User: The target is a putative gamma-glutamylcyclotransferase from Chlorellaceae.

Target sequence: MVVLPSRSGIDLGSERLRHRFTIGWALMTDIFVYGTLQYPEVLRALIGRVPDLTPATLTGYRRYCVSQQVFPAIIPGEADDSVKGYTLYGLNAHEVKVMDEFESEEYVKTAGAVLNAETGRPESVLYYVWHPSLESQLERRSWSPEAFREQHLQAYTKMCIEFAAELRSRAQW

Starting nanobody: QVQLQESGGGLVQPGGSLRLSCAASGTILLSSYMGWYRQAPGKERELVASIIKKNVTKYAESVEGRFTISRDNVKNTLYLQMNSLKPEDTAMYYCRDEFFDSWGQGTQVTVSS

Predicted starting complex, target first:
């Protein structure tokens, strides 16, 4: 039995939808976030608003602490591994550019599907996966969203405010 | 608590160069948000340069074009390359972890004519 992928309207057909999703930078973009970008304070600091968002789960990945940092990364894991986070809906090209600049070259923007926690249905999204060449920088311990929120969110938001202010001061932003 | 240690200060003639280094001791590591500050005699401590990750830098206007902040994540070290030094750059220079609000003890830079 063939189960259609969570990106409805693709399947098999997955190159066509994935090509459109990947090529469609002129379209609004949905992004799954699982780390520091899931917090409204951080989103406001970086892109000036909080997009519509819904709880979601990405299967097949594990989330780890990044050595020397307070933010996490994901890498591929076992099929029954999963990462909880949020899907951000309707990001425009400028907002995606800011998020891409913030994640920099350490993450690879990846297409896939997440399970929408409110509807139970799969949704096609982009997300940031730690670059495979940098796996040695991961600590093999789970990253705690709760600990980050309690211990680091305020200082991290201040850093994001400074980051965004510097980007806006450049001629092409 | 993070212990930061600056090095590389000293006496230099106007027009000269110095490279300051900042390293963390123990198991505490430099965060993604670091800065260099300086304090001249009789003045308040001021930001000289800051760096977020490796790609977003900010400089005081008085040093832009002459100073470069950078970091080496393998060595866990922050740098400040100071070129074309002027007498007004004379100050105690401090490394700061902006994220954890930790300061080094400082290294003296003296530019004498």
């Amino acid at each position: 039995m063939v189960v259609l992928p969570s990106r409805s309207g693709i399947d098999l057909g997955s190159e066509r939808l994935r090509h459109r999703f990947t090529i469609g930078w002129a379209l609004m973009t949905d992004i799954f976030v699982y780390g520091t970008l899931q917090y409204p304070e951080v989103l406001r600091a970086l892109i000036g608003r909080v997009p519509d968002l819904t709880p979601a789960t990405l299967t097949g990945y594990r989330r780890y602490c990044v050595s020397q940092q307070v933010f996490p990364a994901i890498i591929p894991g076992e099929a029954d591994d999963s990462v909880k986070g949020y899907t951000l809906y309707g990001l425009n090209a400028h907002e995606v550019k800011v998020m891409d600049e913030f994640e920099s070259e350490e993450y690879v923007k990846t297409a896939g599907a997440v399970l929408n926690a409110e509807t139970g249905r799969p949704e096609s999204v982009l997300y940031y996966v730690w670059h495979p060449s940098l796996e040695s920088q991961l600590e093999r311990r789970s990253w705690s969203p709760e600990a980050f929120r309690e211990q680091h969110l305020q200082a991290y938001t201040k850093m994001c405010i400074e980051f965004a202010a510097e980007l806006r001061s450049r001629a092409q932003w | 608590q993070v212990q930061l240690q600056e090095s590389g200060g000293g006496l230099v003639q106007p027009g000269g160069s110095l490279r300051l280094s900042c390293a963390a001791s123990g198991t505490i590591l430099l965060s993604s948000y670091m800065g260099w500050y300086r304090q001249a005699p009789g003045k308040e401590r001021e930001l000289v340069a800051s760096i977020i990750k490796k790609n977003v830098t900010k400089y005081a206007e008085s040093v832009e074009g002459r100073f470069t902040i950078s970091r080496d994540n393998v060595k866990n070290t922050l740098y400040l390359q100071m070129n074309s030094l002027k007498p007004e750059d004379t100050a105690m220079y401090y490394c700061r972890d902006e994220f954890f609000d930790s300061w080094g003890q400082g290294t003296q830079v003296t530019v004498s004519s």

Every structure here is modeled, so each effect on binding is a prediction rather than a measurement.

Numbering each chain sequentially, what happens when the binder has isoleucine in place of Ser32, serine in place of Tyr33 and valine in place of Ile52?

Model: This variant underperforms in silico. In the parent sequence, Ser32 hydrogen-bonds through its backbone to target Gln69, Tyr33 and Ile52 lie against target Met159 and Glu162, and Ile52 also reaches Phe163. Smaller side chains may cover that helix less well, but the variant has no reliable placement to confirm this.

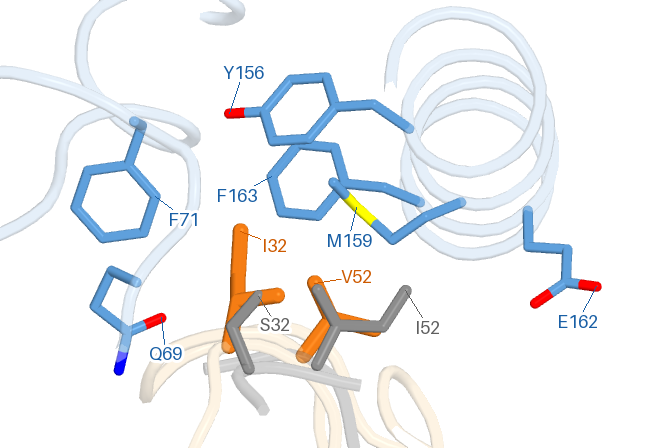
Isoleucine replacing Ser32 and valine replacing Ile52, with old side chains gray, new ones orange and target residues, including Gln69, Met159 and Phe163, blue. Dashes in these pictures mark polar contacts in a single prediction; a bond that most other predictions lack is treated as absent in the text.

User: What about aspartate in place of both Ser32 and Lys53, with asparagine in place of Tyr33?

Model: These changes are predicted to weaken binding. They remove the Tyr33 ring and the lysine that hydrogen-bonds to the backbone of target Phe102. The new pose is too uncertain to show what replaces those contacts.

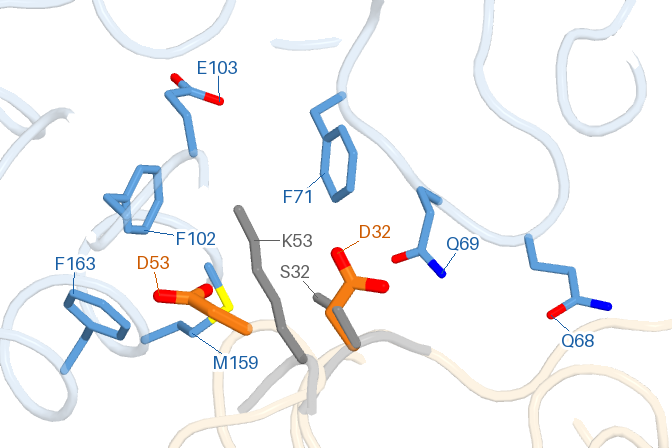
Aspartates replacing Ser32 and Lys53, overlaid on the parent pose near target Gln69, Phe102 and Glu103.

User: And phenylalanine in place of Ser31, with tyrosine in place of both Lys58 and Phe99?

Model: The combination underperforms in silico. Ser31 and Lys58 only graze the target, whereas Phe99 rests on target Val70, Ala155 and Tyr156. A hydroxyl might suit that largely nonpolar patch poorly, though no dependable pose emerges.

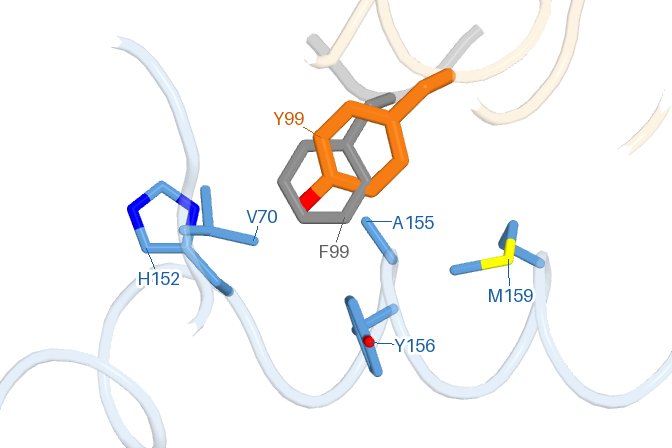
Tyrosine replacing Phe99 near target Val70, Ala155 and Tyr156.

User: What does valine in place of Ile52 do alone?

Model: It is predicted to weaken binding. The pose becomes uncertain, but isoleucine's extra carbon plausibly helps fill the space against target Met159, Glu162 and Phe163.

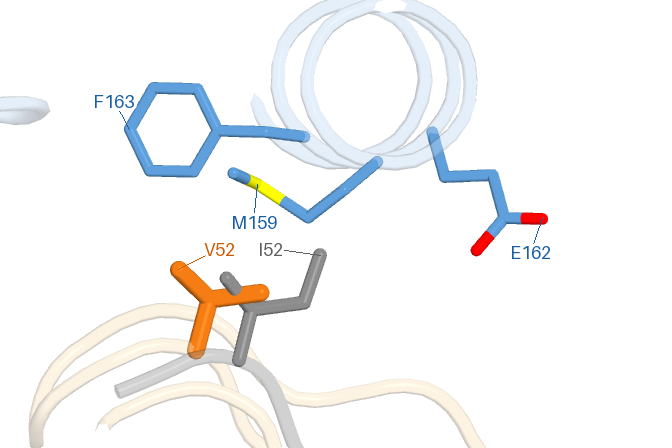
Valine replacing Ile52 beside target Met159, Glu162 and Phe163.

User: How about isoleucine in place of Ser31 and leucine in place of Val56?

Model: This variant outperforms by a wide margin in silico and becomes the parent sequence. Leu56 keeps valine's contacts with target Phe163 and Glu166 and extends to Leu167, while Ile31 makes no lasting contact. Binder Lys53 gains packing against target Met159 and Phe163, and the Thr57 backbone bonds to target Arg170, although Ile52 leaves target Met159 and Asn55 releases target Glu101. Leucine's longer reach is a plausible cause, but neither change is isolated.

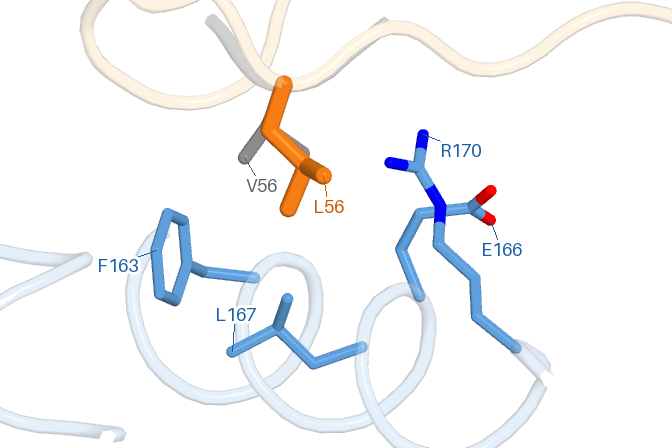
Leucine replacing Val56 beside target Phe163, Glu166 and Leu167.

User: What follows from phenylalanine in place of Tyr33 and threonine in place of Ile52?

Model: Binding is predicted to weaken sharply. No trustworthy pose results. Both original residues lean on the target helix around Glu162, so the cost could come from losing tyrosine's hydroxyl, making position 52 smaller and more polar, or both.

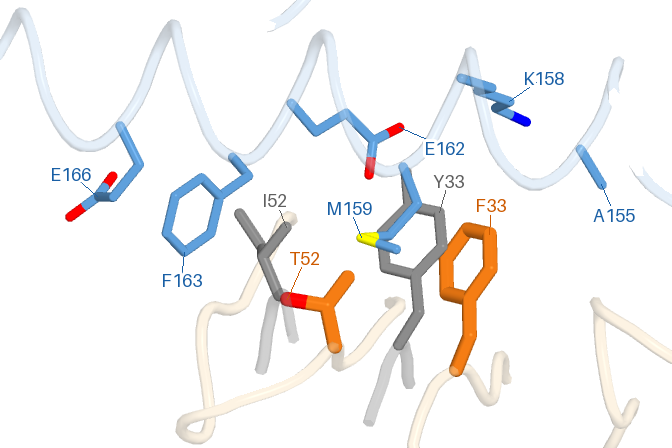
Phenylalanine replacing Tyr33 and threonine replacing Ile52 near target Met159, Glu162 and Phe163.

User: And arginine in place of Phe100?

Model: It underperforms badly in silico. Phe100 only brushes target His152 and the variant cannot be placed reliably, so the contacts do not explain the loss.

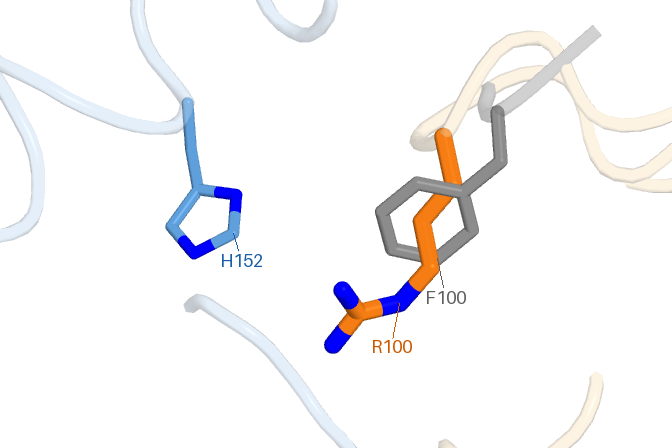
Arginine replacing Phe100 near target His152.

User: What about glutamate in place of Tyr33?

Model: This is predicted to weaken binding greatly. Tyrosine covers target Met159 and Glu162. Glutamate probably sacrifices that packing and brings negative charges together, though its pose is unresolved.

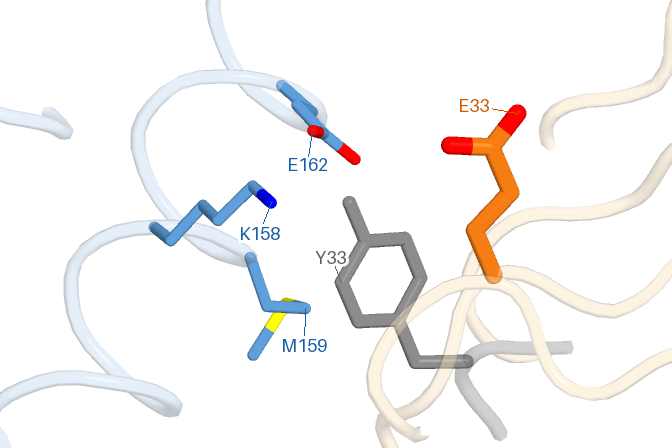
Glutamate replacing Tyr33 near target Lys158, Met159 and Glu162.

User: And isoleucine in place of Phe99?

Model: The change is predicted to strengthen binding and is carried forward. Phenylalanine contacts target Val70, His152, Ala155 and Tyr156; isoleucine sits against Ala155, Lys158 and Met159, with its backbone bonded to Lys158. The smaller hydrophobic group may fit this helix better. Binder Ile52 regains target Met159 as Tyr33 loses it, Asn55 bonds to target Ser104, and Lys58 gives up a salt bridge to target Glu162.

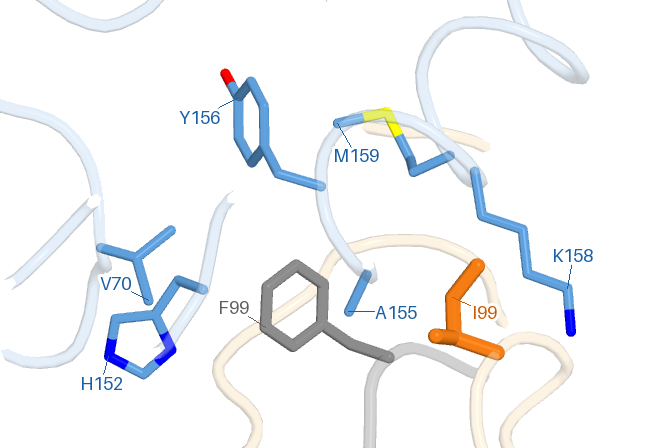
Isoleucine replacing Phe99 beside target Ala155, Lys158 and Met159.

User: How do arginine in place of Leu56 and isoleucine in place of Thr57 fare?

Model: They underperform heavily in silico. Arg56 forms salt bridges with target Glu101 and Glu166, but loses leucine's packing on Leu167 and Arg170 and puts a positive charge near Arg170. Position 57 also loses its backbone bond to that arginine. These costs apparently outweigh the salt bridges.

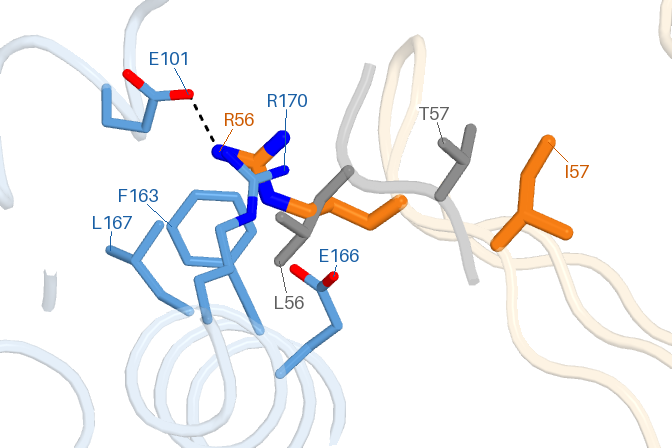
Arginine replacing Leu56 and isoleucine replacing Thr57 near target Glu101, Glu166 and Arg170.

User: What about threonine in place of Ile28, with tryptophan in place of both Thr57 and Ile99?

Model: Predicted binding weakens. Thr28 trades packing on target Gln68 for a backbone hydrogen bond, and Trp57 keeps the bond to target Arg170. Trp99 contacts target Val70, Ala155 and Tyr156, as phenylalanine does, but leaves Lys158 and Met159. That fits a preference for a smaller residue at 99 without proving it.

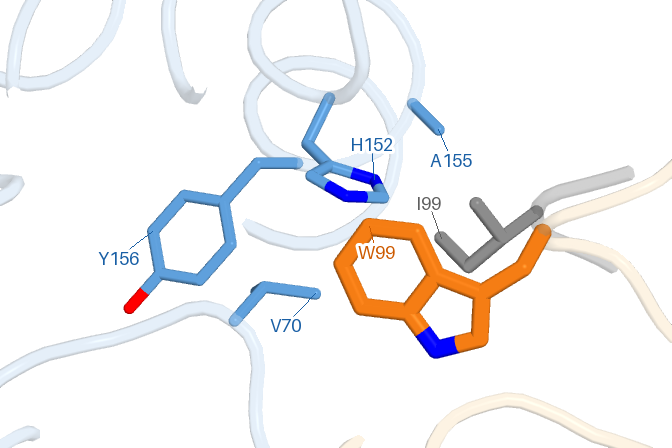
Tryptophan replacing Ile99 near target Val70, Ala155 and Tyr156, with the parent overlaid on the new pose.

User: And isoleucine in place of Leu30, tyrosine in place of Asn55 and methionine in place of Leu56?

Model: The variant underperforms severely in silico. Ile30 reaches target Glu106, Tyr55 bonds to target Glu101 and Arg170 instead of Ser104, and Met56 keeps leucine's contacts except Arg170. The binder shifts, breaking the backbone bonds from Thr57 to target Arg170 and from Ile99 to target Lys158, which may outweigh the gains.

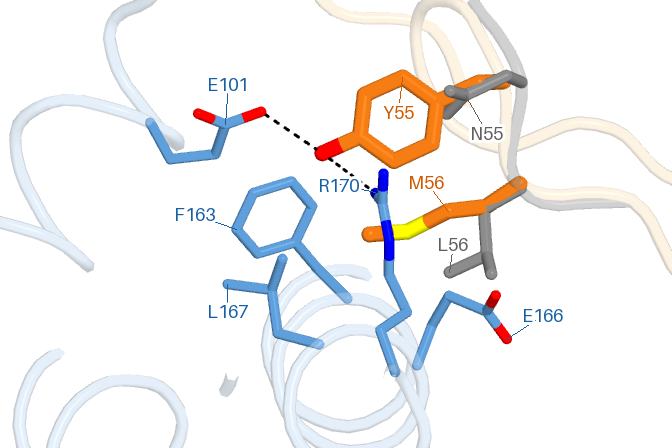
Tyrosine replacing Asn55 and methionine replacing Leu56 near target Glu101, Phe163 and Arg170, with the parent overlaid on the new pose.

User: What does arginine in place of Phe100 do in the current parent sequence?

Model: It is predicted to weaken binding. Phe100 now rests on target Ala155, whereas arginine bonds to the backbone of target Gln68. The pose moves, adding salt bridges but separating binder Ile28, Asn55 and Leu56 from target Gln68, Ser104 and Arg170, respectively, in a seemingly unfavorable trade.

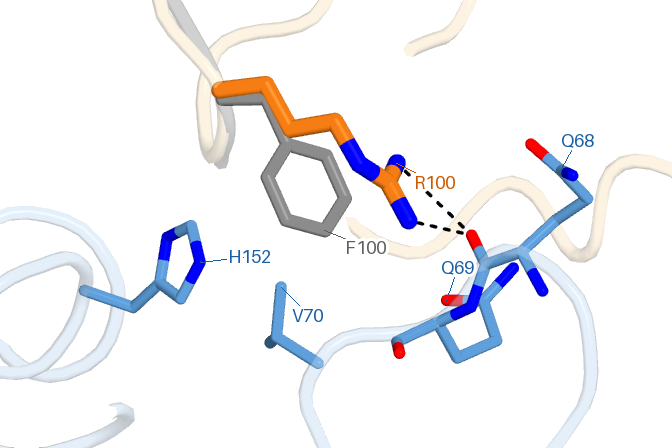
Arginine replacing Phe100 near target Gln68 and His152, with the parent overlaid on the new pose.

User: How about isoleucine in place of Leu30 and valine in place of Leu56?

Model: This pair underperforms in silico. In a shifted pose, Ile30 gains a backbone bond to target Gln69 and packing on Glu106, but Val56 falls short of target Leu167 and Arg170. Leucine's length again appears useful.

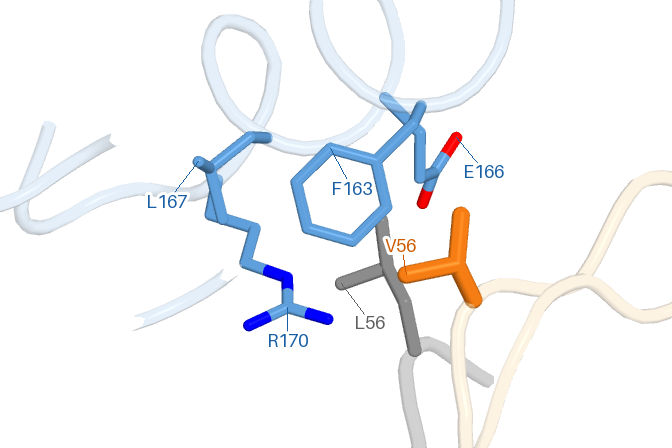
Valine replacing Leu56 near target Phe163, Leu167 and Arg170.

User: And tryptophan in place of Leu29, tyrosine in place of Lys53 and glutamate in place of Lys58?

Model: Together they are predicted to weaken binding substantially. Trp29 hardly engages the target. Tyr53 keeps lysine's packing and adds target Phe71, but loses the bond to the Phe102 backbone, while Glu58 sits near the like-charged target Glu166. Either the lost bond or repulsion could contribute.

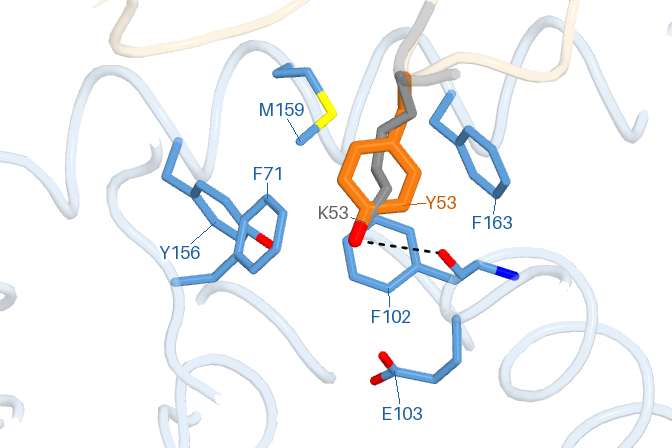
Tyrosine replacing Lys53 among target Phe71, Phe102, Met159 and Phe163.

User: What about lysine in place of Tyr33 and valine in place of Ile52?

Model: In silico, this underperforms by a large margin. Lys33 adds a salt bridge to target Glu162, while Val52 loses contact with that residue and Ile28 leaves target Gln68. Charge pairing seems a poor substitute for the ring and the fuller side chain.

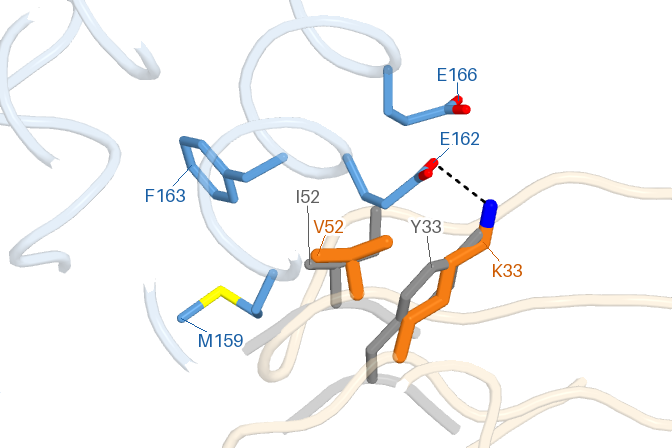
Lysine replacing Tyr33 and valine replacing Ile52 near target Met159, Glu162 and Phe163.

User: And serine in place of Ile28, methionine in place of Glu98 and arginine in place of Phe100?

Model: This variant outperforms in silico and becomes the parent sequence. Ser28 replaces packing on target Gln68 with a bond between their backbones, and also bonds to Gln69. Arg100 leaves target Ala155 for the Gln68 backbone, while position 98 stays peripheral. As the binder shifts, Ile31 engages target Gln69, Phe71 and Glu106, though Asn55 and Thr57 lose their hydrogen bonds. Since Arg100 alone underperforms, the gain appears to need one or both accompanying changes.

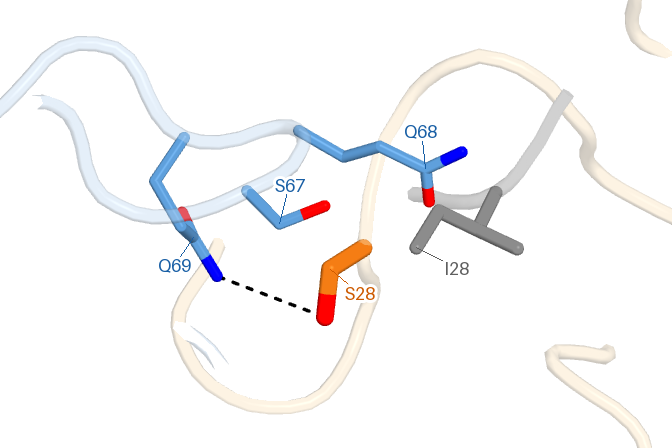
Serine replacing Ile28 beside target Ser67, Gln68 and Gln69, with the parent overlaid on the new pose.

User: What about tyrosine in place of Gly26 and valine in place of Ile52?

Model: Binding is predicted to weaken markedly. Tyr26 settles against target Gln68, which glycine only skims, and Val52 exchanges target Glu162 for Met159. Binder Ser28 and Ile31 lose their backbone bonds to target Gln68 and Gln69, suggesting a disturbed fit along that loop.

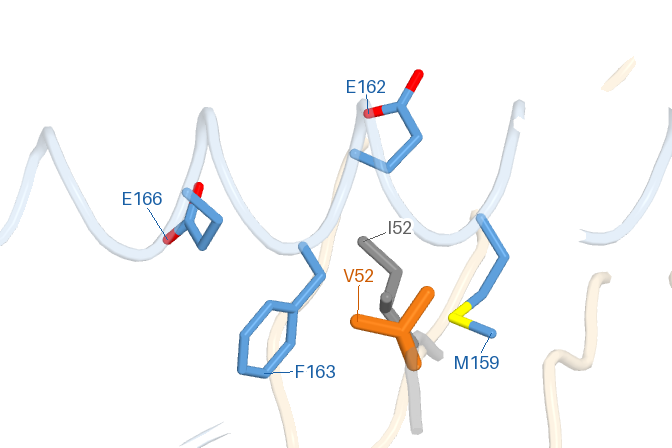
Valine replacing Ile52 near target Met159, Glu162 and Phe163.

User: Which design is best overall, and what does this target want?

Model: The best carries Ser28, Ile31, Leu56, Met98, Ile99 and Arg100. It far outperforms the starting nanobody in silico, with a confidently modeled interface.

Its sequence: QVQLQESGGGLVQPGGSLRLSCAASGTSLLISYMGWYRQAPGKERELVASIIKKNLTKYAESVEGRFTISRDNVKNTLYLQMNSLKPEDTAMYYCRDMIRDSWGQGTQVTVSS

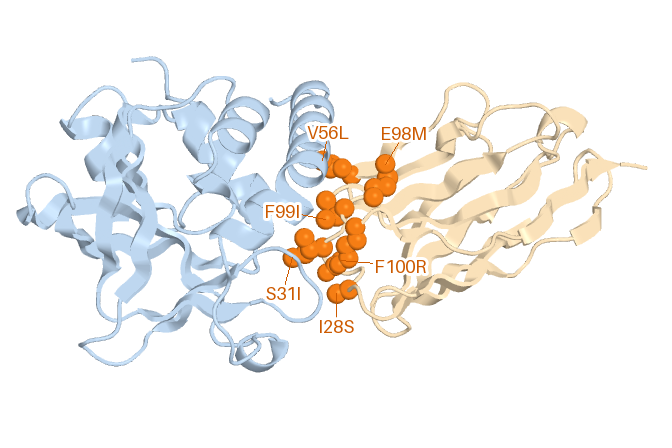
The final complex, with the target pale blue, the binder pale orange and side chains that differ from the start as orange spheres.

The predictions favor well-fitted packing along the target helix from Ala155 to Glu166. On the binder, that means an aromatic tyrosine at 33, isoleucine rather than valine at 52, isoleucine rather than a large ring at 99, and probably leucine at 56. Binder Lys53 combines packing with a bond to the target Phe102 backbone, and Lys54, never varied, pairs with target Glu105 and Glu106.

At the target's Gln68 and Gln69 loop, the favored design uses hydrogen bonds from Ser28, Arg100 and the Ile31 backbone, an arrangement supported only in combination. The predictions argue against introducing Arg100 alone, shrinking the residues at 33 and 52, placing like charges near target Glu162, Glu166 or Arg170, and giving up hydrophobic packing to gain a salt bridge.